Researcher: The target is a DUF6876 domain-containing protein from the cyanobacterium Acaryochloris thomasi RCC1774, and the chain shown may be only one domain of it. The binder is a nanobody.

Target sequence: MKPKELEQRLRQFQPSPTRHRHFTGLLYTDGILYIIEKLEIEWLVLAIATHQKGTSITASKELQQFQCWKFHNGSTPVLFCYRDRLNTSPEFGRQVRATAFPLPELELFVVEGCLMLPSEYEGS

Starting nanobody: QVQLVESGGGSVQAGGSLRLSCVASGDTFNIFVMGWFRQAPGKEREGVAALLVEEGTPYYADSVKGRFTVSLDNAKNTVYLQMNSLKPEDTALYYCAALTFEGSGYVGRGPWMYWGQGTQVTVSA

Predicted complex (target, then binder):
Amino acid sequence: MKPKELEQRLRQFQPSPTRHRHFTGLLYTDGILYIIEKLEIEWLVLAIATHQKGTSITASKELQQFQCWKFHNGSTPVLFCYRDRLNTSPEFGRQVRATAFPLPELELFVVEGCLMLPSEYEGS
Amino acid sequence: QVQLVESGGGSVQAGGSLRLSCVASGDTFNIFVMGWFRQAPGKEREGVAALLVEEGTPYYADSVKGRFTVSLDNAKNTVYLQMNSLKPEDTALYYCAALTFEGSGYVGRGPWMYWGQGTQVTVSA
Repeated sequence: MKPKELEQRLRQFQPSPTRHRHFTGLLYTDGILYIIEKLEIEWLVLAIATHQKGTSITASKELQQFQCWKFHNGSTPVLFCYRDRLNTSPEFGRQVRATAFPLPELELFVVEGCLMLPSEYEGS
Repeated sequence: QVQLVESGGGSVQAGGSLRLSCVASGDTFNIFVMGWFRQAPGKEREGVAALLVEEGTPYYADSVKGRFTVSLDNAKNTVYLQMNSLKPEDTALYYCAALTFEGSGYVGRGPWMYWGQGTQVTVSA
């Protein structure tokens, strides 16, 4: 699937009450299930899930309510966590290994313990 | 360049206990998450437990909560899975997994997750 086709497909997901449960306890939406199955990115979901009980997040009521996760896929790939959509200053980041991931970046939200695509977020 | 070697599998009766070990070697400083997955015959591989290495924070599948404990011995680069109150449903090939982040990766791309060979756990009724 070409990058533009993938981006368009991801924008087609809409808010829904349907929730899936990751083994770590993190909930996720149909859009996330799609990228897990289609893009085989279990590592990204596992990385996000294993931060949820970490000190940086548990010490912040803001991050427990809303997190913006951004994967930048470039010459020095990085996964950032932000407290808002403005992305001005990350709360923390992890340098990650670049892969054949088809997009230059991927933005995901964790909203009250549920991982979702931006198109699935109702608080826009 | 991480190698994972599991041990401690075997056969036990329902209600018994086993302790699995996974020794990590190689570029272990890049390991961010250690975890245990399992695969029963005819089923998909599923997550069992995971641990955020920096803080020692554990995560458990609902089916094993209260019965299994994941822990890390940093001095030995070893992650453990203590399995108590075992049930026939726990019968599976258990895999150790490591999620790595790039530290000083000047050489090409490698895998994000490393897997061990697996160790068999068989629980009879």

Where does the nanobody sit?

Modeller: On a surface built from a target helix (W43 to T55), strand residues including R21, F92, R94 and Q95, and the loop from V96 to T99. It mixes greasy patches around W43, L46 and F23 with positive charge from R21, K53, R94 and R97. Both chains are numbered sequentially, so these are not standard antibody numbers. The complexes are modelled and the binding outcomes are computed as well; no laboratory affinity measurement supports either.

Researcher: Start with CDR3. The binder's E102 packs on the target's V96 and R97. What does E102Y do?

Modeller: Predicted affinity is about level with the parent sequence, so E102 stays. Y102 still packs on the target's R97, and its backbone pairs with the backbone of Q95. An aromatic ring probably replaces the acid here without net gain.

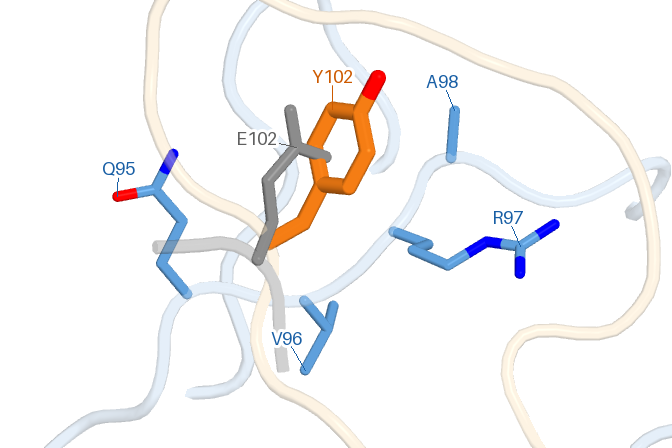
E102Y, with the old side chain gray, the new one orange and the target's Q95, V96, R97 and A98 blue. In every panel, a dashed line is a polar contact in that particular model; the text goes by what most predictions agree on, which may be fewer bonds.

Researcher: Next is T100V, also in CDR3. T100 makes only slight contact with the target's R97.

Modeller: The design scores below the parent sequence, and T100 is kept. V100 has no lasting target contact. Valine lacks threonine's hydroxyl, which may matter beside a charged arginine, but so faint a contact explains little.

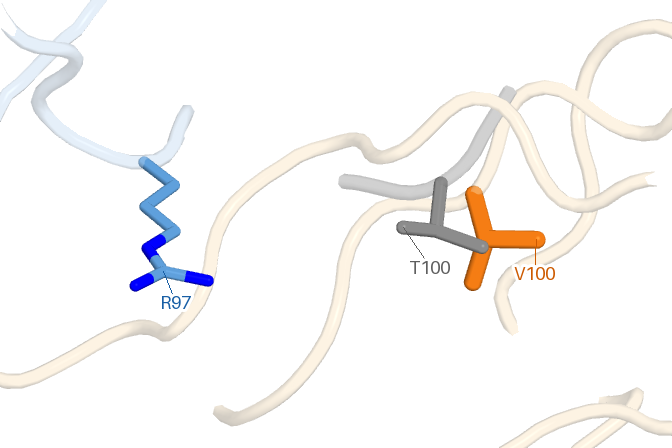
T100V beside the target's R97.

Researcher: Now a drastic one, W112P. In CDR3, W112 packs on the target's W43, F71, V96, R97, A98 and T99, and its side chain hydrogen-bonds to the backbone of R97.

Modeller: Computed binding goes up, and P112 joins the parent sequence. The proline keeps only the packing on the target's W43, while F101 of the binder loses its packing on Q95. The contact list shrinks, so it doesn't explain the gain.

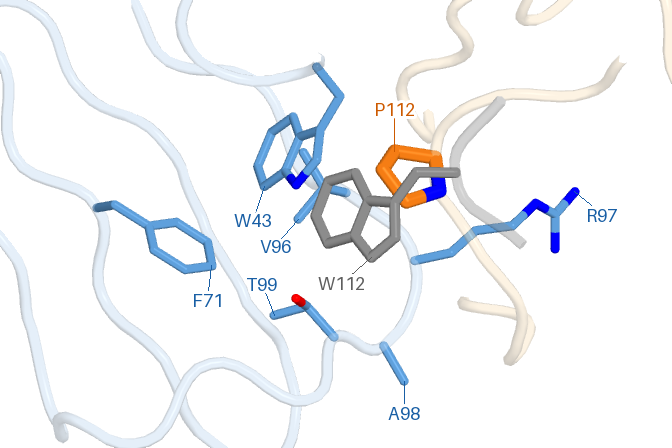
W112P, with the target's W43, F71, V96, R97, A98 and T99.

Researcher: Over to CDR1. F32 now packs on the target's H51. What about F32E?

Modeller: This substitution is favored by the calculation, and E32 is carried forward. E32 packs on the target's H51, hydrogen-bonds to it and forms a salt bridge with R94. A negative charge likely suits this positively charged corner better than a plain ring does, even though E102 of the binder loses its packing on Q95.

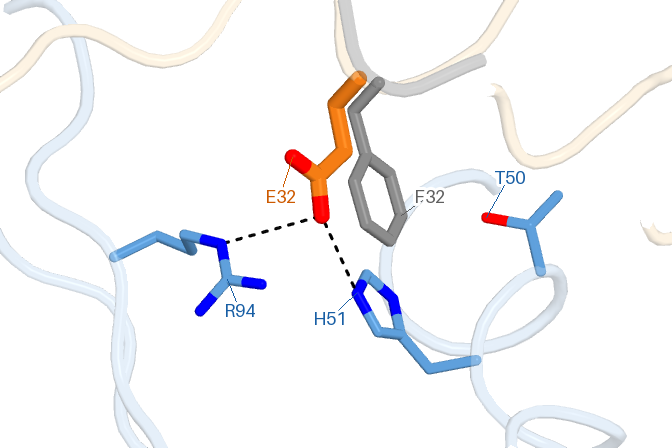
F32E, with the target's T50, H51 and R94.

Researcher: G105 in CDR3 has no side chain to speak of and makes only passing contact with the target's Q95. Does G105M fill any space?

Modeller: Predicted affinity falls, so the glycine remains. M105 touches Q95 no more firmly than before, and the neighboring Y106 of the binder stops packing on the target's R97. The added bulk seems to buy nothing here.

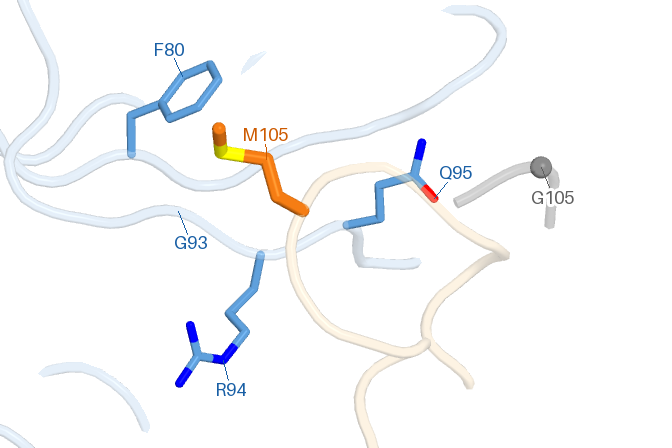
G105M, with the old binder laid onto the new pose and the target's F80, G93, R94 and Q95 shown.

Researcher: Return to position 32 and reverse its charge with E32K. E32 has the salt bridge to the target's R94 and the contacts with H51.

Modeller: The design scores below the parent sequence, and E32 stays. K32 holds no steady target contact. The binder's E54 also loses its salt bridge with R94, and E55 loses some of its hold on G54 and T55, though a few packing contacts appear elsewhere. A positive charge near the target's R94 is probably unwelcome.

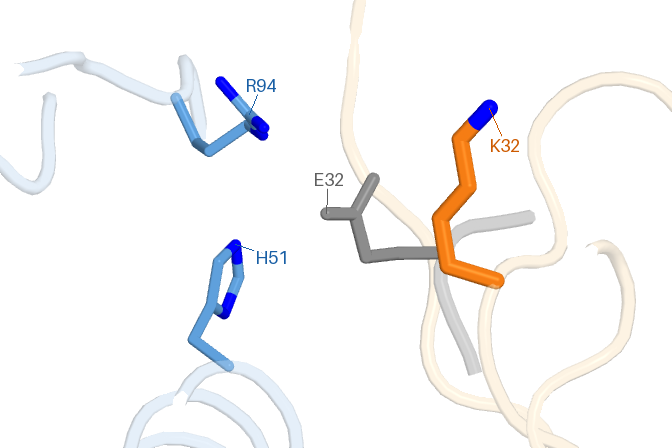
E32K, near the target's H51 and R94.

Researcher: In CDR2, Y59 packs on the target's T24, T50 and K53, and its side chain hydrogen-bonds to the backbones of T50 and K53. How does Y59K fare?

Modeller: Computed binding goes down by a large margin, and Y59 is retained. K59 still packs on T24 and K53 but loses T50 and both hydrogen bonds, and it brings a positive charge close to the target's lysine. Losing the ring and hydroxyl while adding like charge is a plausible cause.

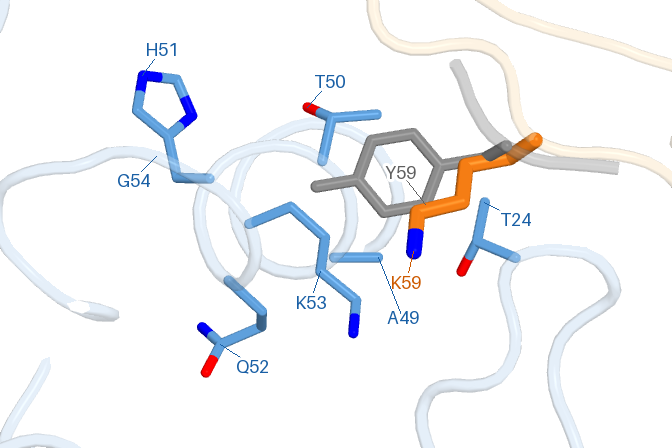
Y59K, with the target's T24, A49, T50, H51, Q52, K53 and G54.

Researcher: Take three substitutions together: L52I, Y59R and T100P. L52 brushes the target's T50 and H51, Y59 has the contacts just described, and T100 lightly touches R97.

Modeller: Predicted affinity is far lower, and none of the three is kept. I52 has no steady contact. R59 packs on the target's F23 and T24 but sits near K53 with the same charge. P100 gains a backbone hydrogen bond to R94 and packs on R97. E32 and E54 of the binder lose their listed contacts with H51 and R94, respectively. R59 resembles the unfavorable K59, but the blame can't be divided among the three.

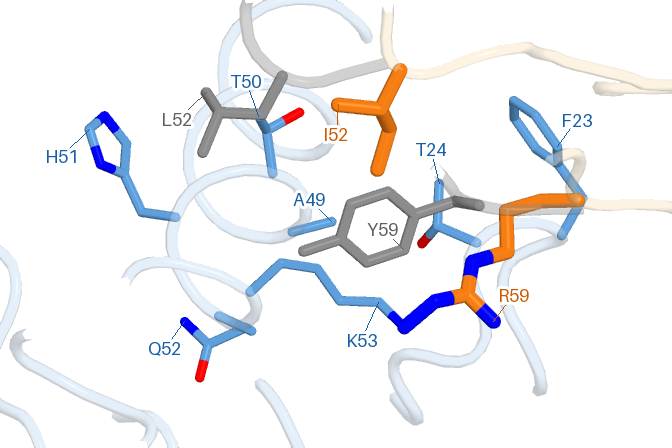
Y59R and L52I, with the target's F23, T24, A49, T50, H51, Q52 and K53.

Researcher: What if L52, with its light contact to the target's T50 and H51, becomes much larger, as in L52W?

Modeller: It is strongly disfavored by the calculation, so L52 stays. W52 does pack on T50, H51 and G54. Meanwhile E32 of the binder stops packing on H51, E54 loses its salt bridge with R94, and E55 no longer packs on G54. The bulky ring perhaps wins its contacts at its neighbors' expense.

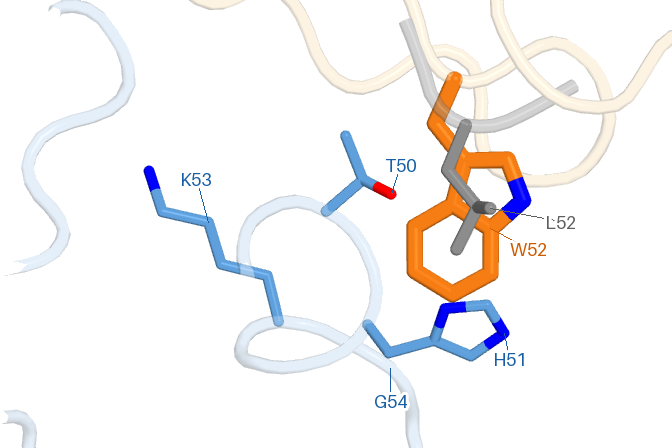
L52W, with the target's T50, H51, K53 and G54.

Researcher: Another triple: E54Q, P58D and L99W. E54 forms a salt bridge with the target's R94, P58 has no steady contact, and L99 packs on W43 and A47.

Modeller: The design falls far below the parent sequence, and all three are dropped. Q54 has no steady contact, D58 barely reaches K53, and W99 adds packing on R94 to that on W43 and A47. E32 loses its contacts with the target's H51, and V33 its packing on T50. The combination hides which substitution does the harm.

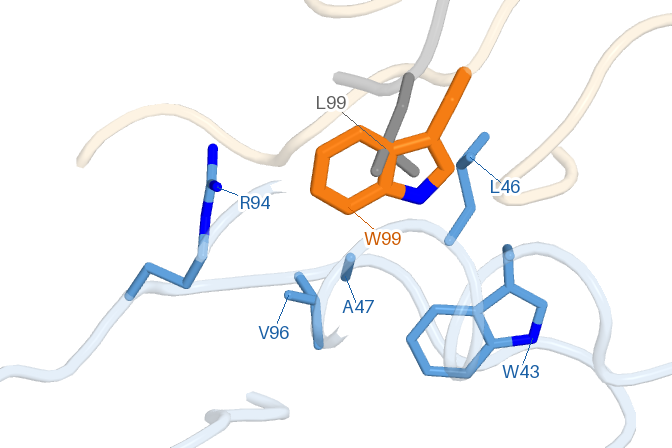
L99W, with the target's W43, L46, A47, R94 and V96.

Researcher: Then isolate position 54 with E54T, which removes the acid that pairs with the target's R94.

Modeller: Predicted affinity hardly moves, and E54 stays in the parent sequence. T54 has no steady target contact, while L52 of the binder now packs on H51. The E54 salt bridge looks dispensable in this model, perhaps because E32 also offers negative charge to R94.

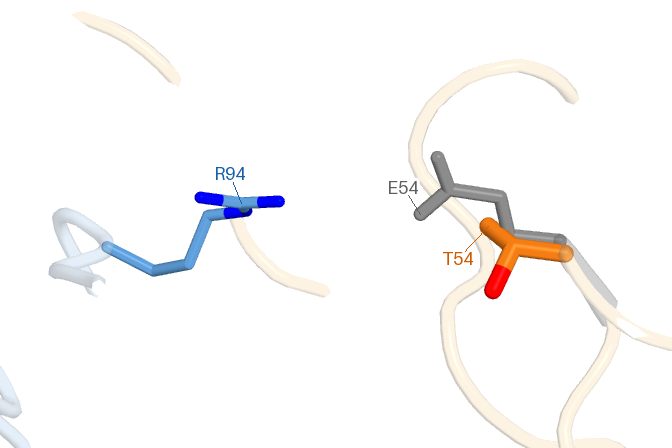
E54T, near the target's R94.

Researcher: Its neighbor E55 packs on the target's G54 and T55 and hydrogen-bonds to both the backbone and side chain of T55. Does the shorter acid in E55D serve as well?

Modeller: Predicted affinity is lower than the parent's, so E55 is kept. D55 only grazes G54, and the hydrogen bonds to T55 are gone. The charge is unchanged, so the shorter reach is the likely problem.

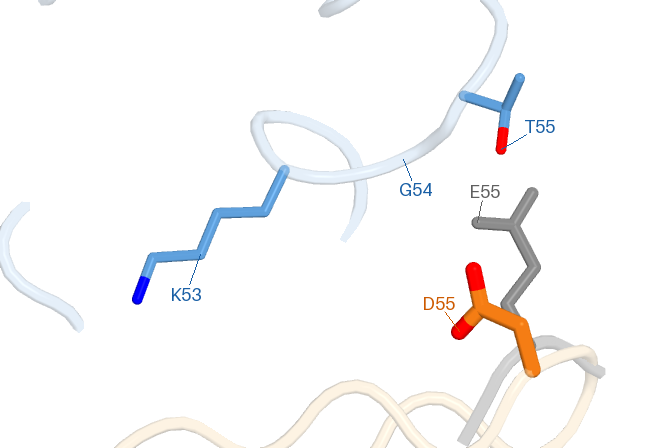
E55D, with the target's K53, G54 and T55.

Researcher: Now T57I, E102Y and Y114D together. T57 packs on the target's K53. E102 pairs backbone to backbone with Q95, and it packs on and forms a salt bridge with R97. Y114 packs on and hydrogen-bonds to R97.

Modeller: The trio scores above the parent sequence, and all three are carried forward. I57 still packs on K53, Y102 keeps the backbone pairing and packs on Q95, and D114 forms a salt bridge with R97. E54 loses its salt bridge with R94. An acid at 114 suits the target's arginine by charge, but the gain belongs to the set; only E102Y has been seen alone, in the starting design, where it was neutral.

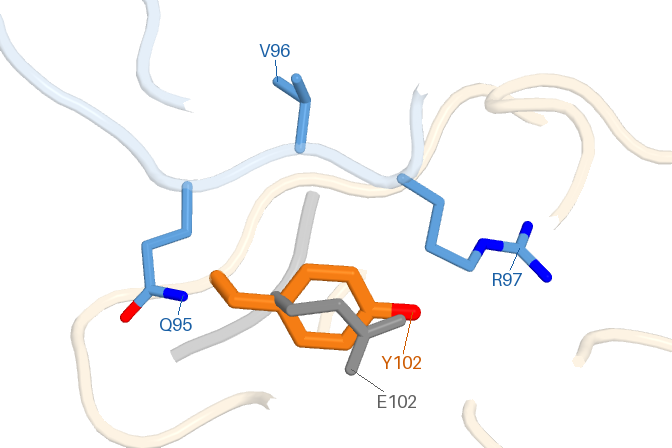
E102Y from the triple substitution, with the target's Q95, V96 and R97.

Researcher: Y102 now packs on the target's Q95 and pairs with its backbone. Does Y102H change anything?

Modeller: There is no real change in computed binding, so Y102 stays. H102 keeps the backbone pairing and packs on both Q95 and R97. The shared backbone bond may be why the side chain matters little.

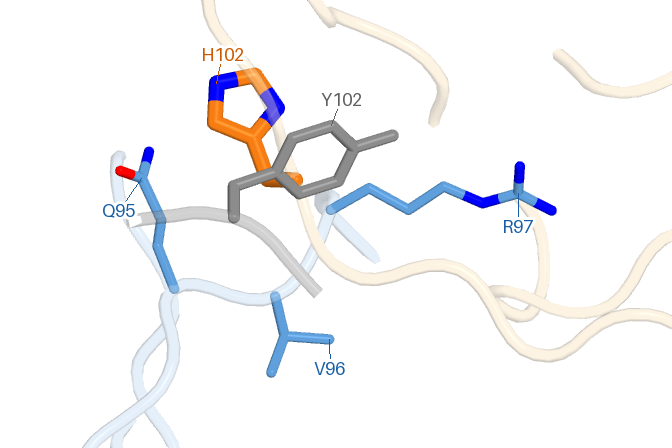
Y102H, with the target's Q95, V96 and R97.

Researcher: In CDR2, A50 packs on the target's F23. What about A50T?

Modeller: The calculation disfavors it, and A50 is retained. T50 of the binder still packs on F23, and E54 regains its salt bridge with R94, but Y106 loses its backbone hydrogen bond to Q95. A larger, more polar side chain may fit less well against the target's phenylalanine, though the contacts don't settle it.

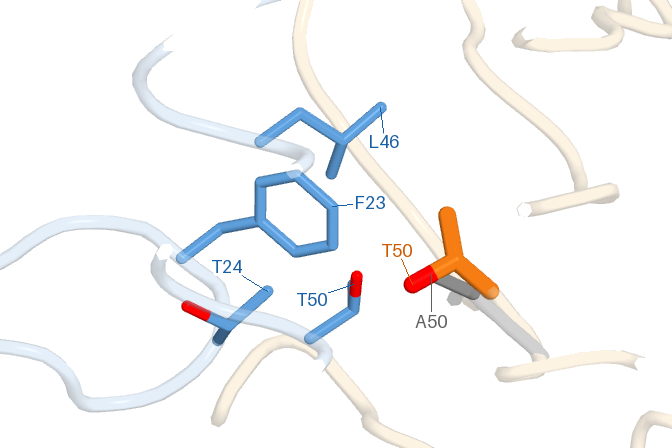
A50T, with the target's F23, T24, L46 and T50.

Researcher: R109 in CDR3 barely meets the target's A98. Try the opposite charge, R109E.

Modeller: Predicted affinity stays about where it was, and R109 remains. E109 makes only slight contact with the target's R97, while Y106 loses its packing on R97 and its backbone hydrogen bond to Q95. With so little contact either way, the charge swap seems to count for little.

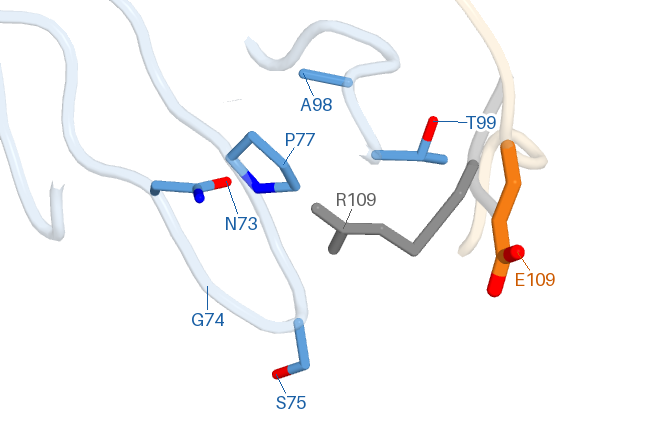
R109E, with the target's N73, G74, S75, P77, A98 and T99.

Researcher: Position 102 once more, with Y102N replacing the ring that packs on the target's Q95.

Modeller: It ranks about even with the parent sequence, and Y102 is kept. N102 retains the backbone pairing with Q95 and adds a side-chain hydrogen bond to that residue's backbone. Polar contact apparently stands in for the ring's packing.

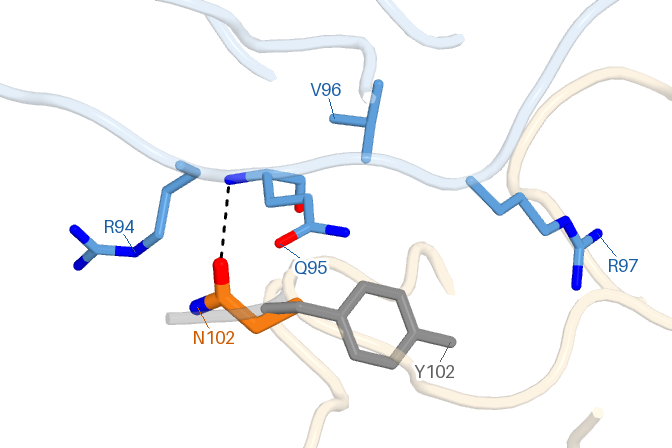
Y102N, with the target's R94, Q95, V96 and R97.

Researcher: Which design is the overall best?

Modeller: The parent sequence as it now stands, carrying F32E, T57I, E102Y, W112P and Y114D. Its predicted affinity is far higher than the starting design's, and its modelled interface is confident.

Best design: QVQLVESGGGSVQAGGSLRLSCVASGDTFNIEVMGWFRQAPGKEREGVAALLVEEGIPYYADSVKGRFTVSLDNAKNTVYLQMNSLKPEDTALYYCAALTFYGSGYVGRGPPMDWGQGTQVTVSA

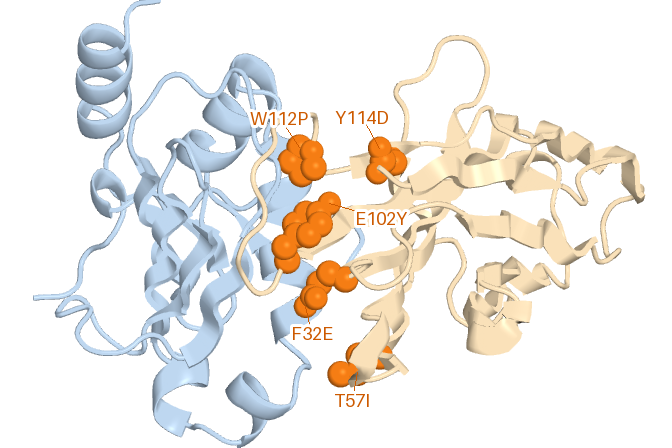
The whole final complex, with the target pale blue, the binder pale orange and the side chains that differ from the start as orange spheres.

Researcher: So what does this target want from a binder?

Modeller: The predictions favor an acid at position 32, near the target's H51 and R94, over either phenylalanine or lysine. In CDR2 they favor Y59 for its packing and hydrogen bonds around T50 and K53; lysine there is costly, and arginine appeared only in a poor triple. They also favor the full length of E55 at T55, the small A50 against F23, and L52 rather than a tryptophan.

Researcher: And CDR3?

Modeller: Proline is favored over tryptophan at 112, for reasons the contacts don't show. G105 is better left bare, and T100 is preferred to valine. Position 102 tolerates several side chains while its backbone holds Q95, and changes at 54 and 109 were neutral when made alone. I57 and D114 came in together with Y102, so their separate worth is open, as is the effect of L99W. L99 and M113 pack on the target's W43 in the final model, so greasy side chains there are a sensible default. Above all, avoid placing new positive charge beside K53 or R94, and don't assume that a bigger side chain or a longer contact list means stronger predicted binding.